The target is a glutaredoxin family protein from Pallidibacillus.

Target sequence: MVELILYAREGCHLCEEAELQLKVLQTSFPFNVKQIDIETDDQLNLKYGLSIPVIEYKGQVIQEGKIDTGKLILILQKIMEDNGCTI

Starting binder sequence: SEEEREELRYLEAAVRIYEQLIEAAKKKDNGVFIRLLENLLESLEEDEEILDEMEEREEGNERIRRIKERYKELMEKVKEFLEEKRRRER

Computed backbone of the complex, before any changes:
């Protein structure tokens, strides 16, 4: 199963938007989301604190900040094809 | 062309997802998602422009016309909702 990582924190409005976008996308694409609160790790906060929300797949940031649903759809279509899924 | 068929497939999938996202954002109705809806409207407008170009190249293509109609319907829904929210926020 494809897994995306969402780096976020409490009180982040853009993070709330990303959460909704990912939840809706899960109805069309078979993936899981692991959400990580960057405030629990000083290194994550240093790395991503000015970039959140950050969506990561296999160690690569695929989008950050203001998440564009259309671009995310395109990326997910490619990820599904690479994993032998047909959507 | 093969590239145009892939783009049309994307646009058709995207409009369904946009519809689901718009409905989910409206259901929350807490003001947090107003920017998301404004951004979605921009995306819908950009996609409609692409569909306009495709329609000019392939006149009479029923699939392009139907997808374009769905985009226009969603754009109207989002515009109406955003205008209504602005009036209530005043």

Every structure and binding outcome here comes from prediction, and none has been measured.

## Mutant 1: Y10M, I17R, L36G, S43H

In the starting binder, Y10 hydrogen-bonds to the backbone of target G70 and lies against target G70, I73 and L74. Binder I17 meets target L25, S28 and I73, binder L36 meets target E17 and Q21, and binder S43 grazes target D68.

The mutant is far inferior by the score, with no reliable bound arrangement. A charge among nonpolar neighbors, a lost aromatic ring or a glycine in a helix could each be responsible. The starting design remains the parent sequence, on which the next edits are made.

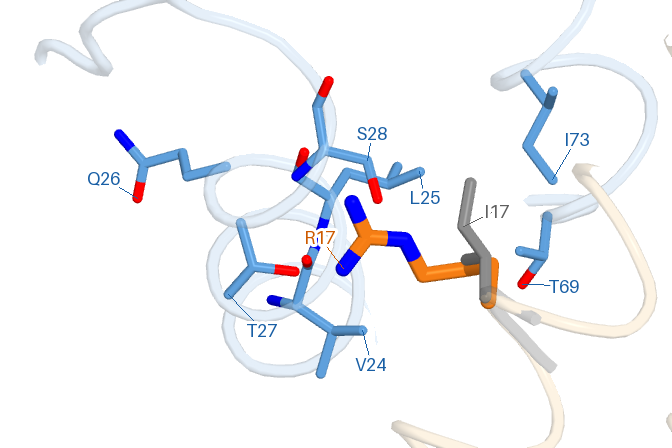
I17R laid onto the parent's pose near target L25, S28 and I73, with the old side chain gray, the new one orange and target residues blue. Here and below, any dashes link polar atoms that lie close in one sampled model; the text goes by what most predictions agree on, which may be fewer bonds.

## Mutant 2: A13I

A13, on the binder's first helix, only brushes target Q77. Isoleucine here is predicted to improve binding, and A13I enters the parent sequence. The new side chain lightly touches target I73 as well as Q77. It may cover a little more nonpolar surface, though such faint contacts explain the gain only partly.

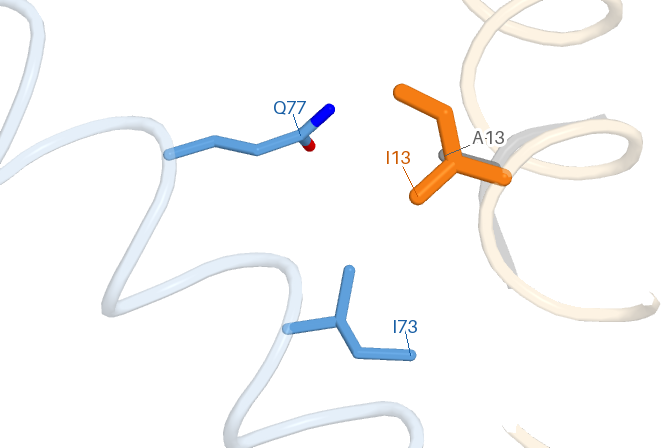
A13I beside target I73 and Q77.

## Mutant 3: I17V, I22F, F33R, I64V

Binder I17 rests against target L25, S28 and I73, and binder F33, on the second helix, covers target E16, E17 and L20. Binder I22 and I64 have no lasting contact with the target.

The score is about level, so the parent stays. V17 keeps target L25 and I73 but leaves S28, while R33, F22 and V64 find no stable partner. Binder I13, K28 and V32 now reach target F29, L20 and E17, respectively, which may offset the missing ring.

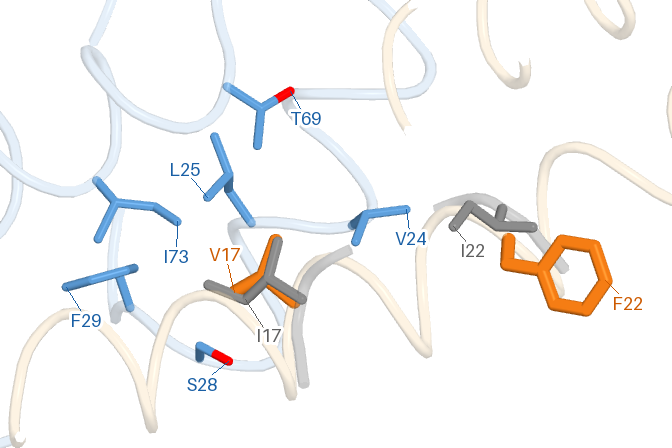
I17V and I22F, with target L25, S28, F29 and I73.

## Mutant 4: E6S

E6 lies early in the binder's first helix, clear of the target. Predicted binding is essentially unchanged, and the edit is not kept. Serine is equally detached, and a new contact between binder Q20 and target V24 brings no evident benefit.

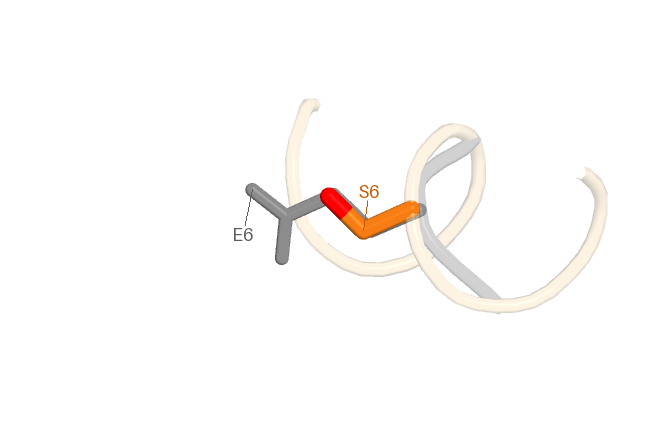
E6S, with no target residue close enough to draw.

## Mutant 5: Y10S, I17N, L21T, A25N

These edits all fall on the binder's first helix. Y10 engages target G70, I73 and L74; I17 meets target L25, S28 and I73; L21 nestles among target L20, Q21, V24 and T69; and A25 skims target L20.

Together they are predicted to impair binding severely, and no dependable complex emerges. Polar side chains probably cannot replace the burial of a hydrophobic helix face, although no single edit can be blamed.

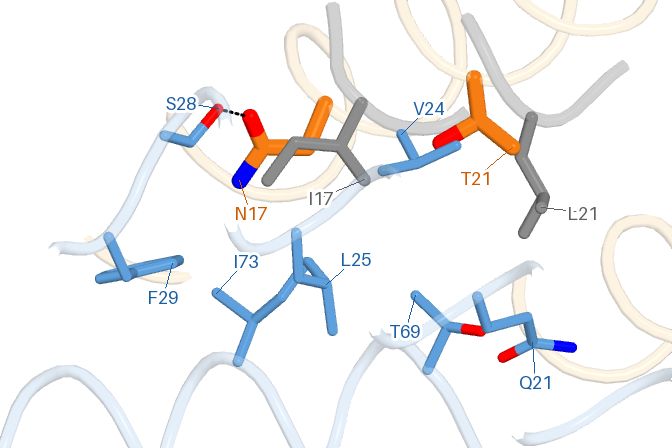
I17N and L21T among target Q21, V24, L25, T69 and I73.

## Mutant 6: I13V, L21Y, R35E, N39D

Binder L21 sits among target L20, Q21, V24 and T69. The other contacts are faint in this parent: binder I13 with target I73 and Q77, binder R35 with target E17 and K66, and binder N39 with target K66.

By the score, the mutant is greatly inferior. V13 grazes target F29 and Q77, and D39 forms a salt bridge with target K66. However, Y21 loses target L20, E35 puts a negative charge near target E17, and binder F33 slips off target E16 and E17. Repulsion and an oversized ring plausibly outweigh the new ion pair.

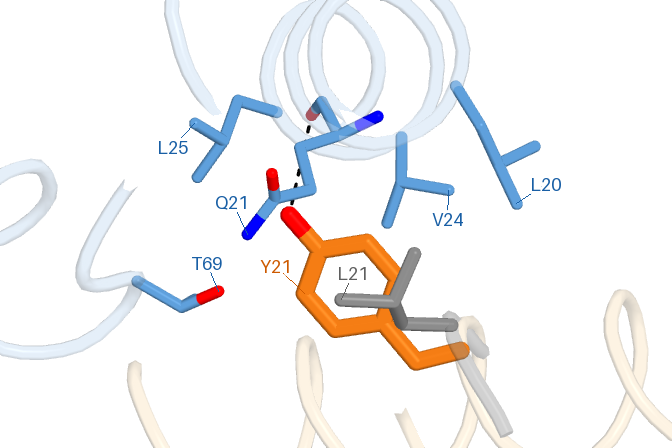
L21Y with target L20, Q21, V24 and T69.

## Mutant 7: A14M

A14, one helical turn from Y10 in the binder, makes glancing contact with target I73. This lone edit is predicted to impair binding drastically, leaving the binder without a trustworthy placement. The likely reason is space: the helix seems to pass so close to the target here that a long side chain does not fit, even a hydrophobic one.

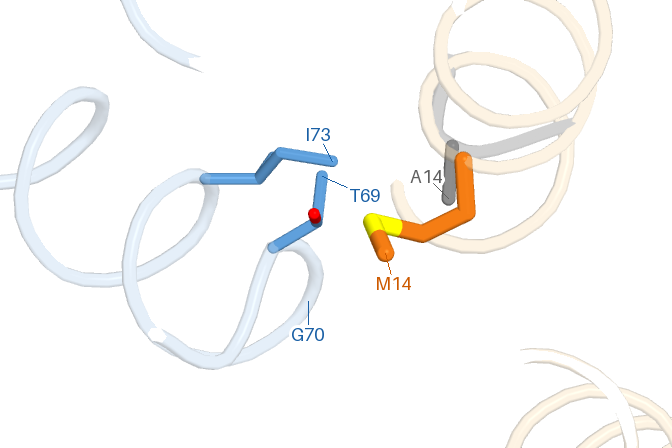
A14M laid onto the parent's pose beside target T69, G70 and I73.

## Mutant 8: V32M

V32, on the binder's second helix, leans on target E16. The score hardly moves, and the parent is retained. Methionine touches the same glutamate and gains no other partner, suggesting that this position has room for a longer side chain but little use for it.

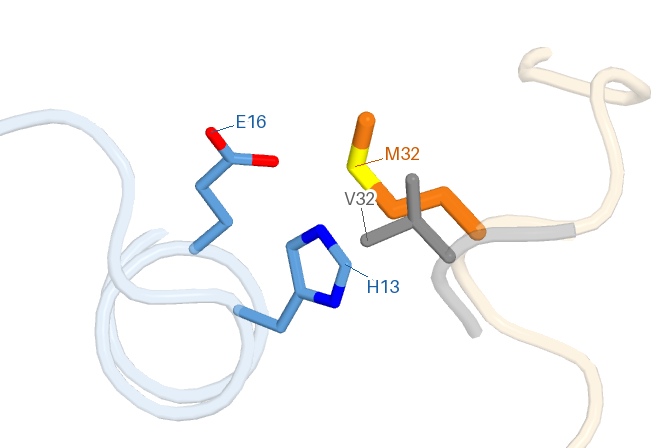
V32M near target H13 and E16.

## Mutant 9: A14W, R35Y, L36H, S43N

Binder A14 just reaches target I73, binder R35 brushes target E17 and K66, and binder L36 lies along target E17 and Q21. Binder S43 makes no persistent contact in this parent.

The combination is far inferior by the score and yields no credible docking. Given the result with methionine, tryptophan at binder position 14 could be enough to explain this, but the second-helix edits may contribute.

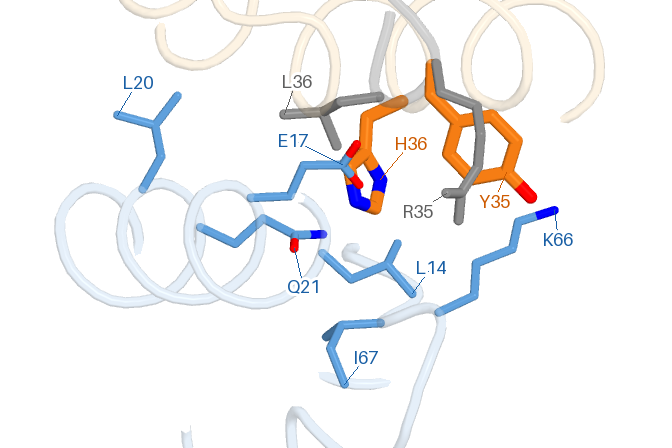
L36H and R35Y laid onto the parent's pose near target E17, Q21 and K66.

## Mutant 10: I17V, Q20K, D29P, V32M

Binder I17 contacts target L25, S28 and I73, binder Q20 hydrogen-bonds to target T27, and binder V32 touches target E16. D29, in a binder loop, stands apart from the target.

This set is superior by the score, and all four edits join A13I in the parent sequence. V17 holds target L25 and I73, K20 keeps the hydrogen bond, M32 stays on target E16, and P29 remains out of contact. Binder I13 now settles against target F29, as it did in mutant 3, which shares I17V. Valine may allow a closer fit and proline may stiffen the loop, but the gain cannot be assigned to one edit.

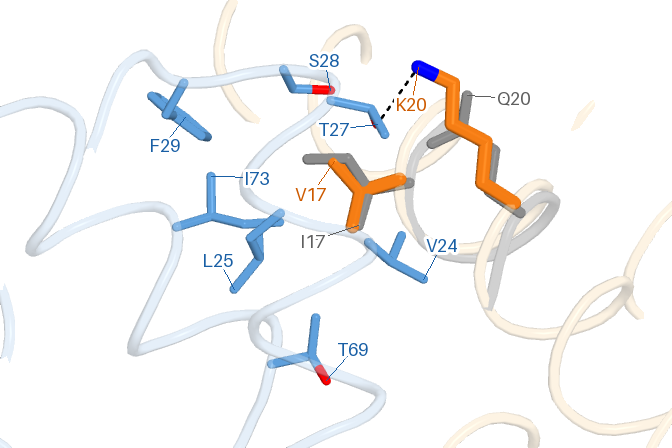
I17V and Q20K with target L25, T27, F29 and I73.

## Mutant 11: A14F

Binder A14 still has only a light touch on target I73. Phenylalanine is predicted to impair binding, and is not adopted. The ring does reach target I73 and L74, but binder Y10 gives up its packing with target G70 and I73 and gains Q77, while binder I13 loses target F29. As with methionine, bulk seems to be the problem, here making contacts at its neighbors' expense.

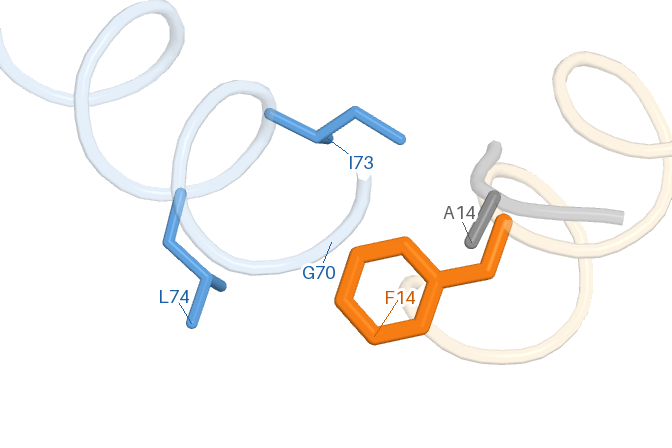
A14F against target G70, I73 and L74.

## Mutant 12: E56R

E56, on the binder's second helix, has no regular partner on the target. Reversing its charge leaves predicted binding about the same, and the parent stands. Arginine also makes no lasting contact, so the position is probably too remote for its charge to matter.

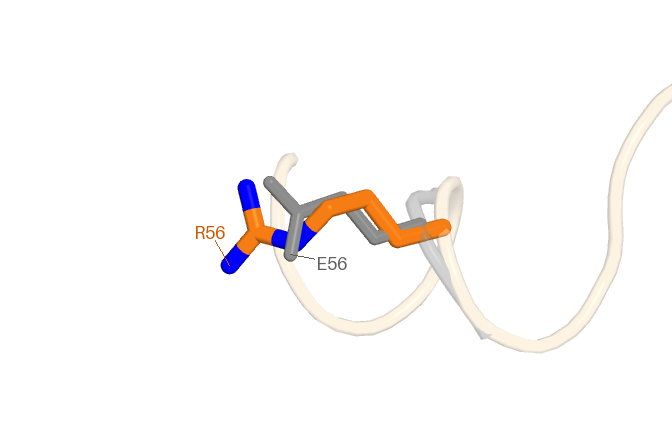
E56R, with no target residue within drawing range.

## Mutant 13: V17M, F33I, L36Y, N39D

Binder V17 fits against target L25 and I73. On the binder's second helix, F33 covers target E16, E17 and L20, L36 meets target E17 and Q21, and N39 touches and hydrogen-bonds to target K66.

A large loss of binding is predicted, and the binder's placement becomes uncertain. The edits at 17, 33 and 36 retain much nonpolar character but change shape, so poor fit is a reasonable, unproven explanation.

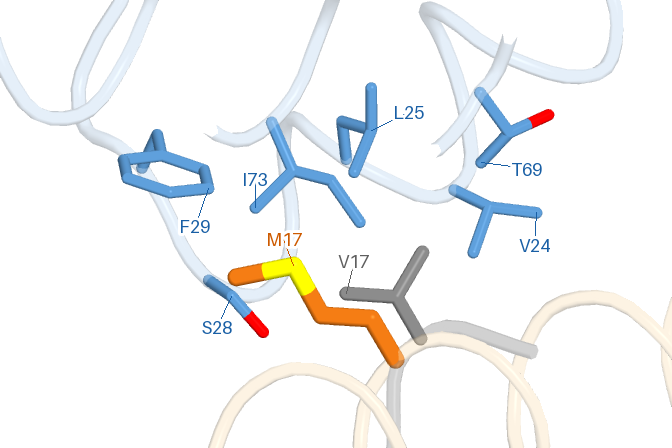
V17M among target V24, L25, F29 and I73.

## Mutant 14: F33K

The ring of binder F33 spans target E16, E17 and L20. With lysine in its place, the mutant is inferior by the score. K33 forms no lasting contact despite the nearby glutamates, and binder L21 loses target T69. Binder K28 picks up target L20, and binder M32 and R35 reach target E17, without making good the loss.

This patch seems to favor a broad nonpolar surface over a flexible positive charge. Arginine also failed to engage it in mutant 3, where the accompanying edits may have hidden the cost.

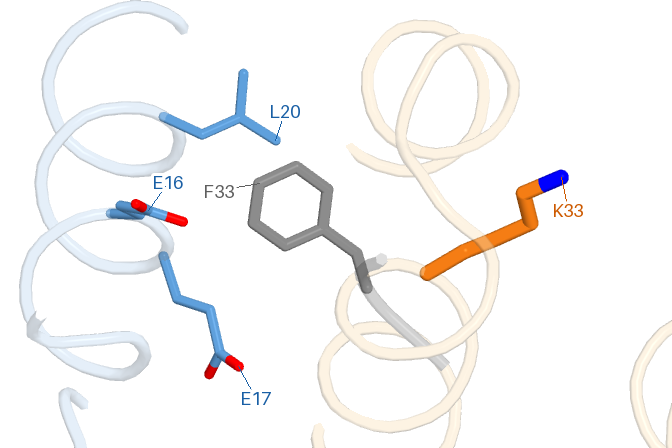
F33K beside target E16, E17 and L20.

## Mutant 15: V17A, K20Q, L36N, N39W

Binder V17 contacts target L25 and I73, and binder L36 contacts target E17 and Q21. Binder K20 and N39 hydrogen-bond to target T27 and K66, respectively.

These edits are predicted to impair binding heavily, with no convincing complex remaining. K20Q restores a residue that made the same hydrogen bond, so suspicion falls on reduced nonpolar surface at 17 and 36 or added bulk at 39.

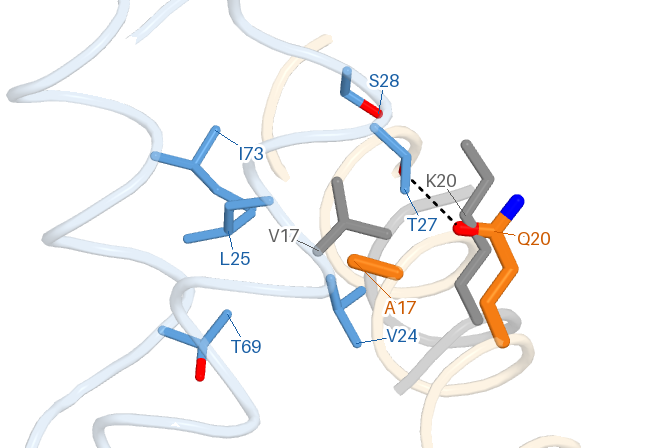
V17A and K20Q laid out with target L25, T27 and I73.

## Mutant 16: I13L

Binder I13 rests on target F29. Its isomer scores about equally, so isoleucine stays. Leucine keeps target F29 and adds I73 and Q77, yet the wider reach brings no predicted advantage. Either side chain apparently supplies enough hydrophobic cover.

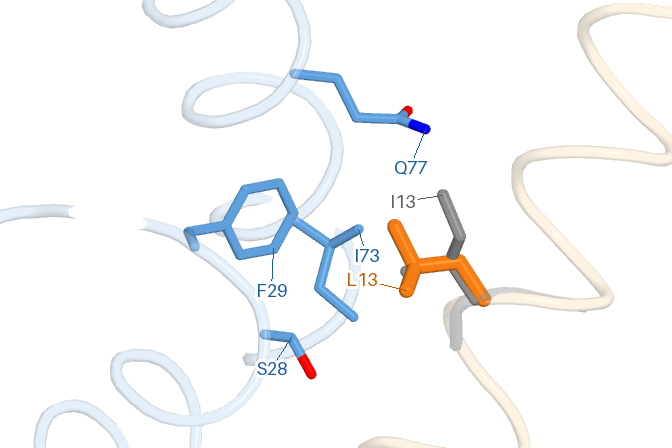
I13L with target F29, I73 and Q77.

## Mutant 17: Y10D, I13L, L21W, F33I

Binder Y10 lies on target G70, I73 and L74, and binder I13 on target F29. Binder L21 sits among target L20, Q21, V24 and T69, while binder F33 covers target E16, E17 and L20.

The score marks this mutant as far inferior, and its bound position is unresolved. I13L was tolerated alone, which points toward the others: a charge on a nonpolar patch, a large ring in leucine's space, or the loss of phenylalanine.

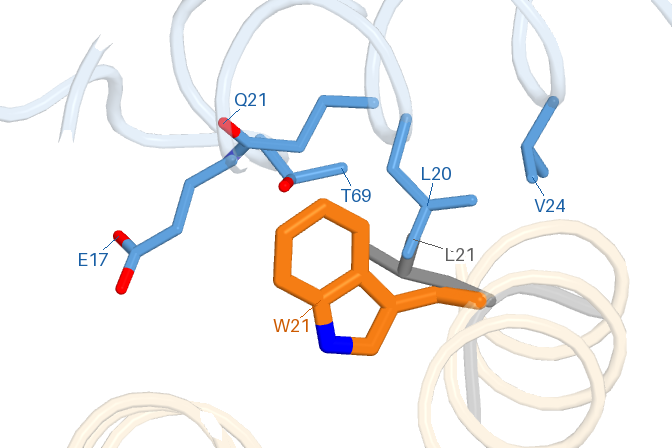
L21W laid onto the parent's pose near target L20, Q21, V24 and T69.

## Mutant 18: K28E

K28 occupies a binder loop and has no stable target contact in the parent. The charge reversal makes no real difference to the score and is not carried forward. Glutamate also stays clear of the target, consistent with a position that contributes little.

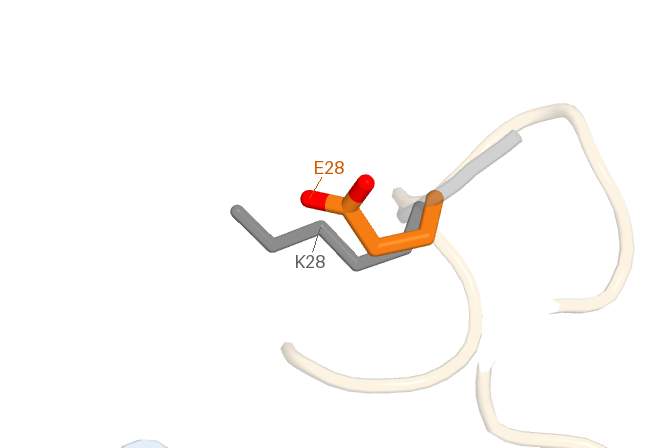
K28E, with no target residue near enough to show.

## Mutant 19: N39D

Binder N39 lies against target K66 and hydrogen-bonds to it. Predicted binding is nearly unaltered by aspartate, and asparagine is kept. D39 makes a salt bridge with target K66 but also sits near the like charge of target E17. Attraction and repulsion may roughly cancel.

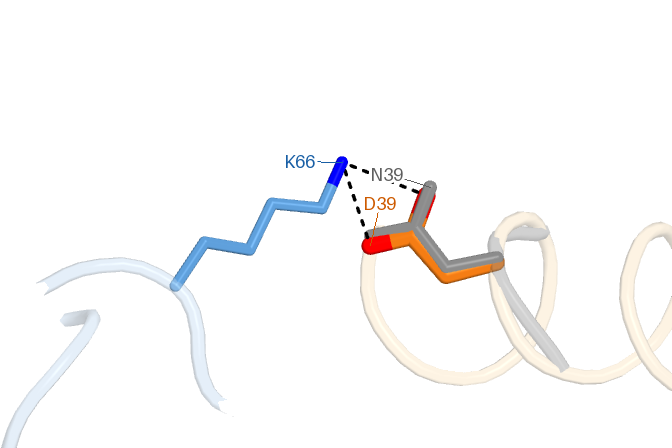
N39D beside target K66.

## What the target wants

The best design overall is mutant 10, which carries A13I, I17V, Q20K, D29P and V32M. It is superior to the start by the score, and its interface is predicted with confidence.

Final binder sequence: SEEEREELRYLEIAVRVYEKLIEAAKKKPNGMFIRLLENLLESLEEDEEILDEMEEREEGNERIRRIKERYKELMEKVKEFLEEKRRRER

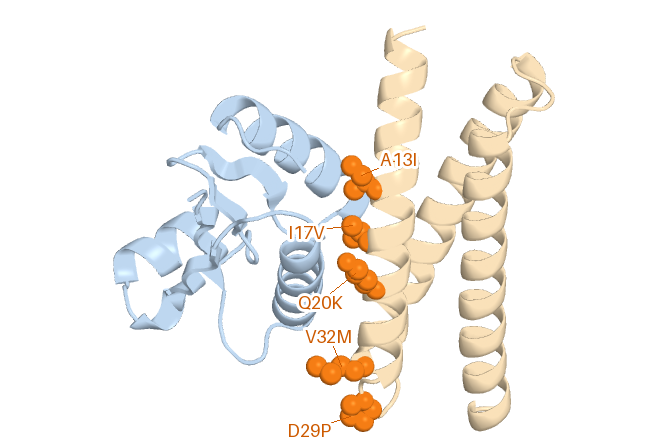
The whole final complex, with the target pale blue, the binder pale orange and side chains that differ from the start as orange spheres.

The predictions favor a closely fitted, hydrophobic face on the binder's first helix. Isoleucine or leucine suits position 13, against target F29, and valine or isoleucine suits 17, against target L25 and I73. Position 14 does best as alanine, since every larger residue tried there comes with a predicted loss. Y10, over target G70, I73 and L74, and L21, among target L20, Q21, V24 and T69, appear worth preserving, though they are changed only in groups. Binder Y18 and A24 extend this face to target T69 and L20 but are untested.

On the binder's second helix, the predictions favor phenylalanine at 33, over target E16, E17 and L20, and, on grouped evidence alone, leucine at 36, along target E17 and Q21. Position 32 accepts valine or methionine. The polar contacts allow some choice: glutamine or lysine at binder position 20 for target T27, and asparagine or aspartate at 39 for target K66. Binder positions 6, 28 and 56 tolerate the edits tried.

The predictions argue against bulk at binder position 14, lysine at 33 and, less directly, polar residues within the hydrophobic face or large rings at 21. An added contact or salt bridge offers little if it displaces a neighbor or brings like charges together.